# Fitting a minibinder to adenosylhomocysteine nucleosidase

This site on adenosylhomocysteine nucleosidase from Eubacteriales poses a problem of mixed chemistry. Greasy side chains, which gain from being hidden from water, share the surface with polar and acidic groups, which are costly to bury without a partner. A binder has to accommodate both, and here an 89-residue minibinder approaches them with its first and fourth helices.

All structures are computed, and every statement about binding comes from a predicted interface score, not a measurement.

Target sequence: MFKMKIGIIGAMEVEVDGLRQCMEQGRTERISGIDYHCGTICGREVVVAQSGVGKVNAAICAQTMILRFQPDVVINSGVAGGHHSLQIGDIVVASAVVEHDMDTSPLGDPKGYISGLGLVQMPADASVARTLCAASEKLGHCKFGVIASGDQFISSRAQADRIHREFGAYAYEMEGAAIGHVCCRSGVPFGILRVISDNGDEQAIVDFPTFVGEAAAKSIKVIVDFLNHLD

Starting binder sequence: SVLRETVLDILKNVIRLFKYGHDERILEIALRAAKRAEDLGRGLEKEYAKELIKLVKQAMKAKEFREFRRLLREIIATARKLEAEVDAN

Predicted starting complex, target first:
Amino acid sequence: MFKMKIGIIGAMEVEVDGLRQCMEQGRTERISGIDYHCGTICGREVVVAQSGVGKVNAAICAQTMILRFQPDVVINSGVAGGHHSLQIGDIVVASAVVEHDMDTSPLGDPKGYISGLGLVQMPADASVARTLCAASEKLGHCKFGVIASGDQFISSRAQADRIHREFGAYAYEMEGAAIGHVCCRSGVPFGILRVISDNGDEQAIVDFPTFVGEAAAKSIKVIVDFLNHLD
Amino acid sequence: SVLRETVLDILKNVIRLFKYGHDERILEIALRAAKRAEDLGRGLEKEYAKELIKLVKQAMKAKEFREFRRLLREIIATARKLEAEVDAN
Repeated sequence: MFKMKIGIIGAMEVEVDGLRQCMEQGRTERISGIDYHCGTICGREVVVAQSGVGKVNAAICAQTMILRFQPDVVINSGVAGGHHSLQIGDIVVASAVVEHDMDTSPLGDPKGYISGLGLVQMPADASVARTLCAASEKLGHCKFGVIASGDQFISSRAQADRIHREFGAYAYEMEGAAIGHVCCRSGVPFGILRVISDNGDEQAIVDFPTFVGEAAAKSIKVIVDFLNHLD
Repeated sequence: SVLRETVLDILKNVIRLFKYGHDERILEIALRAAKRAEDLGRGLEKEYAKELIKLVKQAMKAKEFREFRRLLREIIATARKLEAEVDAN
């Protein structure tokens, strides 16, 4: 029976620690300052890494993961700011990702345009997304929608609303689209799962620290269920 | 108020600690903010600020991320109580 090898990336320790604890036969390989934890979870071969925050850290992690460990699928999981139509604790599974801070529009391009790909929206793998949604729905409200990434902590309702209006995004974070970008260029399927820790508004400074632990724990539960039910 | 802004400074530095991990410089900034909150606070405000000082000092000494993360959660909870007390006054 063929079982896919899954690469899993989170930015912060709290987003990956629980996955490492579920791992059997674990070994660690350190490359460019990032630890890649290789082993099995629920009988499935996985590589778990903490990338660090932001697009560049996430891209370095994703590219190294693809080249060194050759996963069949790359998953990004963690927490995010959410559009005000969502509640803290809600889950967003990416239909696509966008880099909301990529802007060559003064030159005539659409905002978010990635010239090397010829896209604004980078689609997630449909089969991976369906399995992530199924796992998420067991734990709460799940929105299948666009996730926007950029090198900004979003803590202004005006900025959150602008990102939603311009890109149709329901979640805001700092890594997902960079990982999707790398995967698109390499022809590797990807999926993204984010649990809402704040609403990207003026309360985010209070809400994020208040809810990040619970939101990250929920993301880990979704990923464990995903690994058990992925074909 | 100055006290309210000081509480927000503590929470901002807690976010940095979640994102960047254990960092002595960030913890020192948080400690200075907690001490400022103690100086500014009255009654229960001062009591919560004293607890924040204790918790930040404990977080500086944490040796594993799980202990550190648990202490960050306690710092958040105490800062939220301080914020609520400030808002009530």

Each trial makes one edit to the parent sequence, meaning the best design so far, and is judged against it.

## 1. K19M

Q: What does K19M, in the binder's first helix, do?

A: It is predicted to improve binding greatly, and the variant becomes the parent sequence. Lysine lies against target M12, V53 and F153, while methionine meets target V53 and M174. Binder L11 also gains contact with target P209. These nonpolar surroundings probably prefer a side chain that keeps lysine's flexibility without its charge.

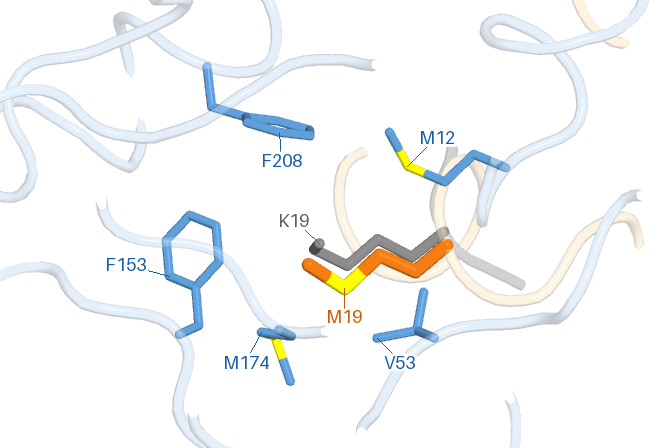
K19M, with the old side chain in gray, the new one in orange, and target M12, V53, F153, M174 and F208 in blue. Here and below, any dashes link polar atoms that lie close in one sampled model; only those that persist from model to model count as bonds in the text.

## 2. M19Y

Q: How does an aromatic ring fare at the same position, with M19Y?

A: The variant is far inferior by the score. Methionine's contacts with target V53 and M174 give way to a complex that cannot be modelled reliably. Tyrosine may be too broad and rigid for the space, and M19 stays.

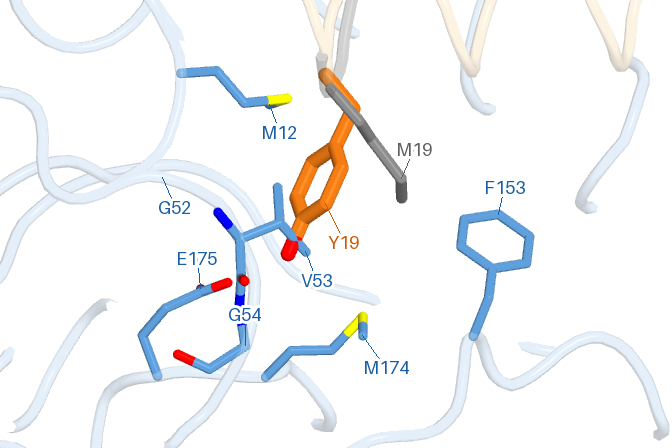
M19Y laid onto the parent's pose, near target M12, V53, F153 and M174.

## 3. I15M

Q: One turn back along helix 1, what comes of I15M?

A: This edit is predicted to impair binding severely. Binder I15 nestles among target F153, I205, F208 and P209, whereas the methionine variant has no dependable placement. Both side chains are hydrophobic, so isoleucine's compact, branched shape seems to matter.

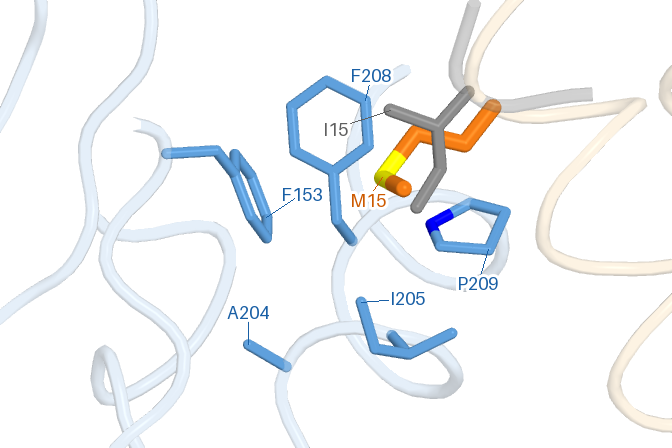
I15M beside target F153, I205, F208 and P209.

## 4. I15Y

Q: And if that position takes a tyrosine, as I15Y?

A: By the score, the result is far inferior. The prediction no longer settles on a binding arrangement, as it does with isoleucine in the target's nonpolar cluster. A large ring tipped with a hydroxyl plausibly suits neither the room nor the chemistry there.

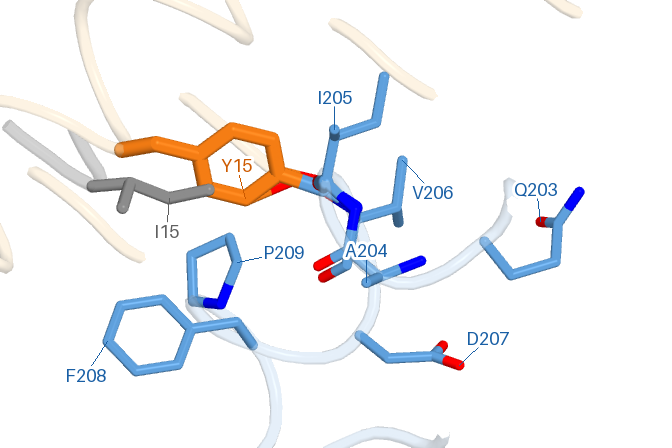
I15Y with the target stretch from Q203 to P209.

## 5. L8R

Q: What happens when L8R puts a positive charge early in helix 1?

A: Predicted binding is essentially unchanged, and the parent sequence keeps L8. Leucine only grazes target I205 and V206, while arginine rests against I205. This position probably lies at the rim, where a charged tip can remain in water.

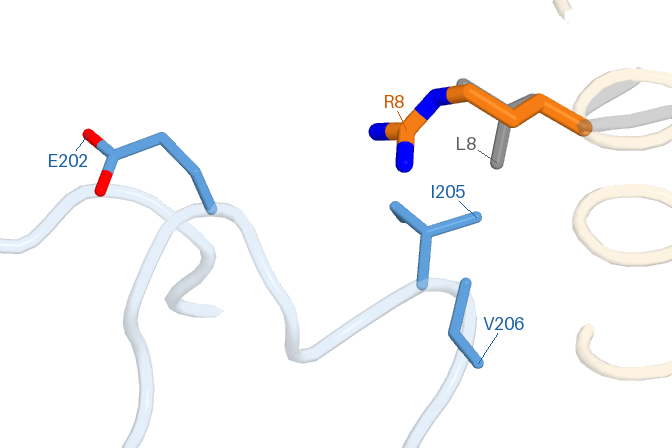
L8R near target E202, I205 and V206.

## 6. R66N

Q: Over on helix 4, what is the effect of removing a charge with R66N?

A: The two designs are about level by the score, so R66 remains. Arginine forms a salt bridge with target D17, which the shorter, neutral asparagine hardly reaches. The bridge appears to add little, as is common when water competes for both charges.

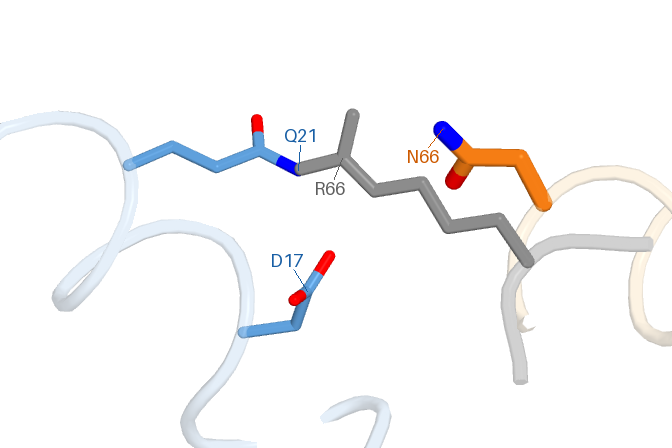
R66N opposite target D17 and Q21.

## 7. M19L

Q: How does M19L, an exchange of one hydrophobic side chain for another, compare?

A: It is predicted to impair binding and is set aside. Leucine keeps the contact with target V53 but touches target M12 in place of M174. Its branched shape may adapt to this spot less well than methionine's slender chain.

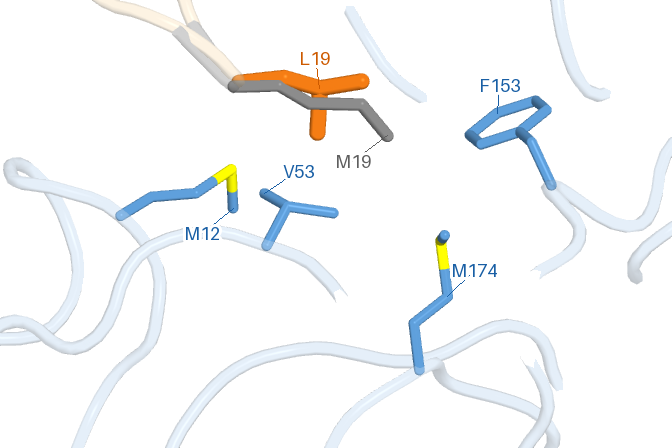
M19L among target M12, V53, F153 and M174.

## 8. M19E

Q: What about an acid there, with M19E?

A: Glutamate is far inferior by the score. Where methionine sits against target V53 and M174, the variant yields no trustworthy bound structure. The likely cost is stripping water from a carboxylate in greasy surroundings.

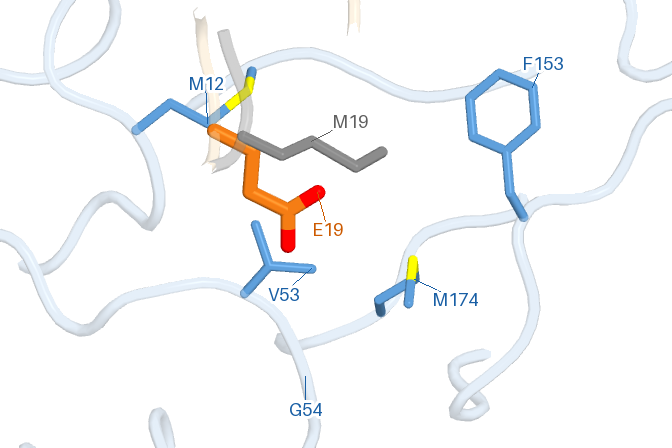
M19E laid onto the parent's pose, with target M12, V53, F153 and M174.

## 9. I15F

Q: What does I15F, a ring with no hydroxyl, do in helix 1?

A: It is predicted to impair binding sharply, so I15 is retained. Isoleucine's fit against target F153, I205, F208 and P209 is replaced by an uncertain pose. Since methionine, tyrosine and phenylalanine all fare badly, shape is a likelier explanation than polarity.

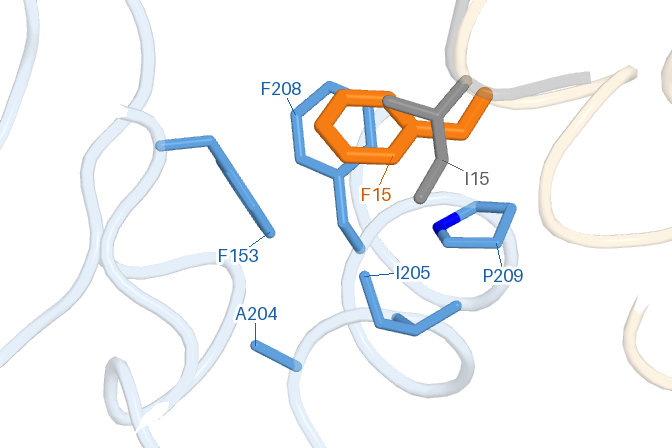
I15F next to target F153, I205, F208 and P209.

## 10. I76T

Q: How does the design respond to I76T, a smaller and more polar residue in helix 4?

A: The variant is far superior by the score and takes over as the parent sequence. Isoleucine contacts target P209, while threonine contacts both P209 and T210. Elsewhere, binder F18 gains target P209, binder M19 gains target M12, and binder R80 gains target T210. Binder L11 leaves target P209, and binder R69 loses both its contact with target V14 and its salt bridge to target D17.

Such scattered changes suggest that the smaller side chain lets the binder settle differently, though no single contact can be credited.

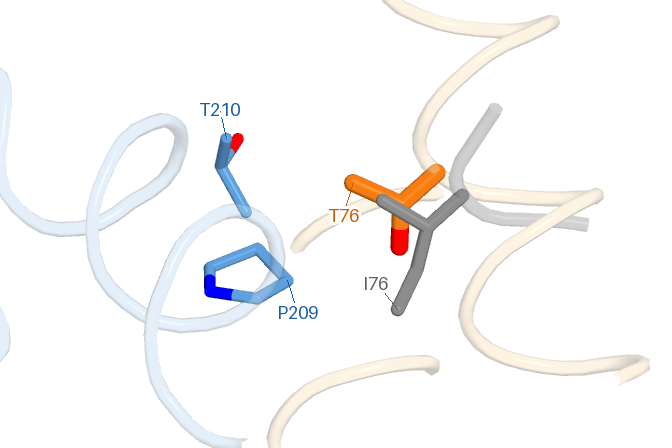
I76T against target P209 and T210.

## 11. M19E

Q: With T76 now in the binder, how does M19E turn out?

A: Once again it is predicted to impair binding heavily. Methionine now lies against target M12 and V53, and the glutamate variant again cannot be placed with confidence. The patch seems just as unwelcoming to charge in this background.

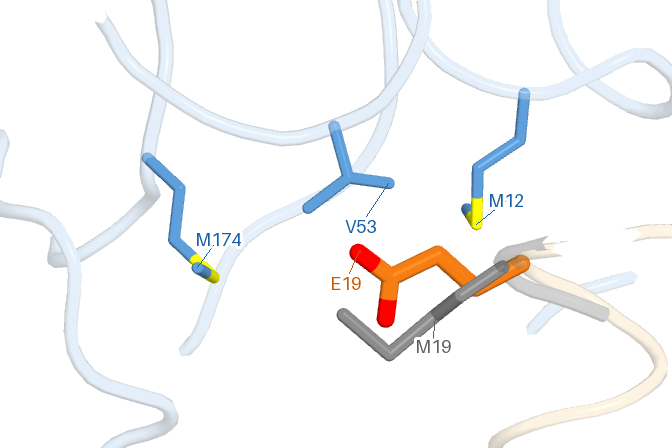
M19E laid onto the current parent's pose, beside target M12, V53 and M174.

## 12. E83L

Q: Toward the end of helix 4, what follows from E83L?

A: The edit is predicted to improve binding and is carried forward. Glutamate and leucine both merely brush target V206, so the contacts do not explain the gain. Removing a charge near a nonpolar surface is one possible reason.

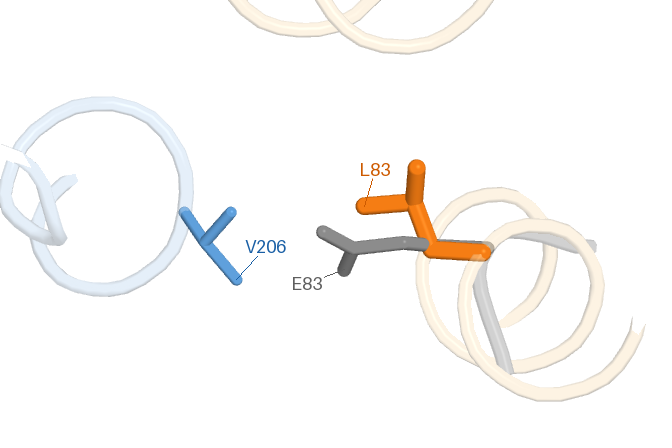
E83L near target V206.

## 13. F65A

Q: What happens when F65A trims a helix 4 ring down to a methyl group?

A: The score hardly moves, and the parent sequence keeps F65. Phenylalanine spreads over target E13, V14 and D17, while alanine reaches only E13. Covering this largely acidic patch with a ring apparently earns little.

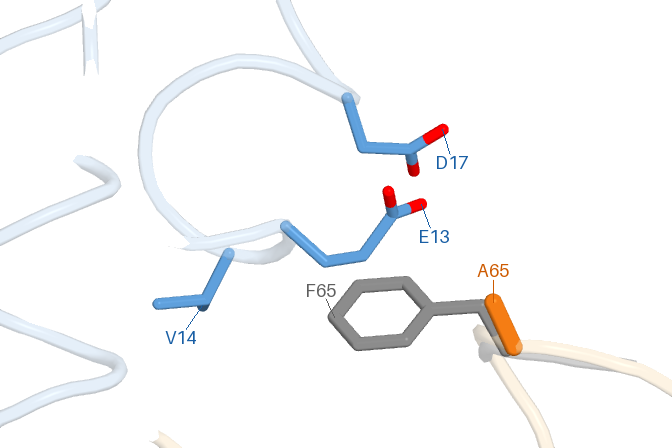
F65A facing target E13, V14 and D17.

## 14. V14N

Q: How does V14N, in the binder's first helix, affect the design?

A: It is inferior by the score and is dropped. Binder V14 makes only glancing contact with target P209, and asparagine has no consistent partner on the target. So small a contact change explains little, but asparagine may make the helix or its local packing less stable.

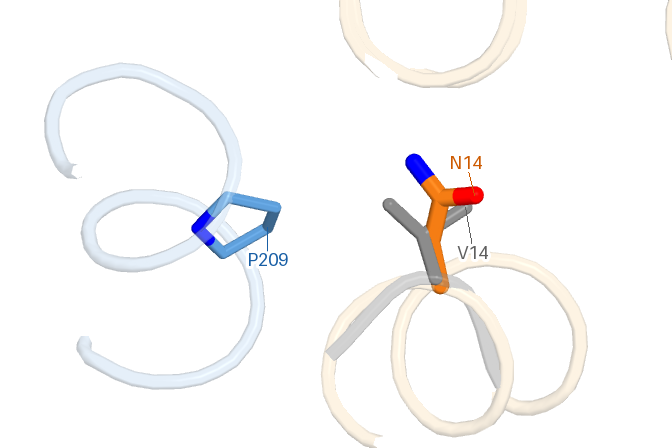
Binder edit V14N beside target P209.

## 15. F65V

Q: What does a small branched side chain do in helix 4, with F65V?

A: Predicted binding stays about the same, and the edit is not adopted. Like alanine, valine keeps the contact with target E13 and gives up those with target V14 and D17. This supports the view that size matters little here.

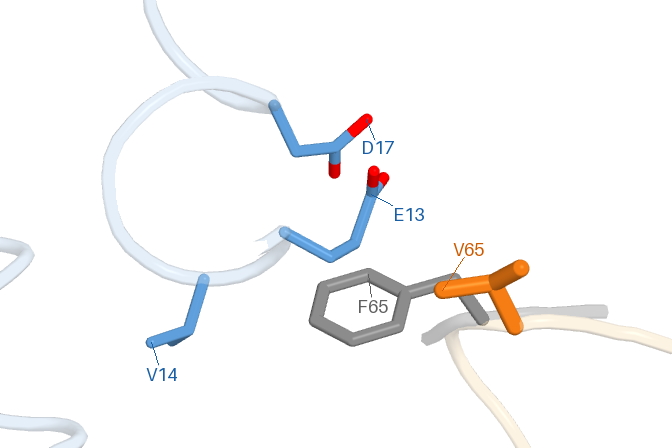
F65V alongside target E13, V14 and D17.

## The best design

The top-ranked variant is K19M/I76T/E83L. It is far superior to the starting design by the score, and its interface is predicted with confidence.

Final binder sequence: SVLRETVLDILKNVIRLFMYGHDERILEIALRAAKRAEDLGRGLEKEYAKELIKLVKQAMKAKEFREFRRLLREITATARKLLAEVDAN

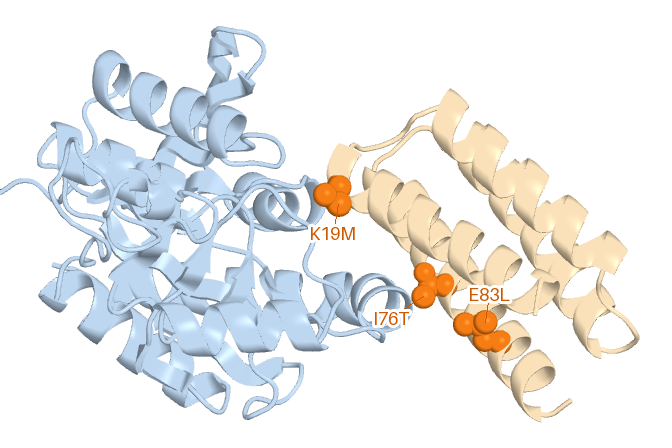
The whole final complex, with the target in pale blue, the binder in pale orange and the K19M/I76T/E83L side chains as orange spheres.

## What this target wants from a binder

The predictions favor a closely fitted hydrophobic face on helix 1. Binder position 15 does best with isoleucine against target F153, I205, F208 and P209. Position 19 does best with flexible, uncharged methionine, which ends up against target M12 and V53. Around them, binder L11, K12 and F18 cover target V206, I205, P209 and V212, though no edit tests their importance.

On helix 4, the predictions favor threonine over isoleucine at position 76, beside target P209 and T210, and leucine over glutamate at position 83. The contacts with the target's acidic patch look more negotiable, since the binder can give up either the F65 ring or the R66 salt bridge with little predicted change.

The binder choices to avoid are longer or aromatic side chains at 15, a charge or tyrosine at 19 and, less severely, leucine at 19 or asparagine at 14. In these models, being hydrophobic is not enough at the center of the interface: the side chain also needs a shape that fits.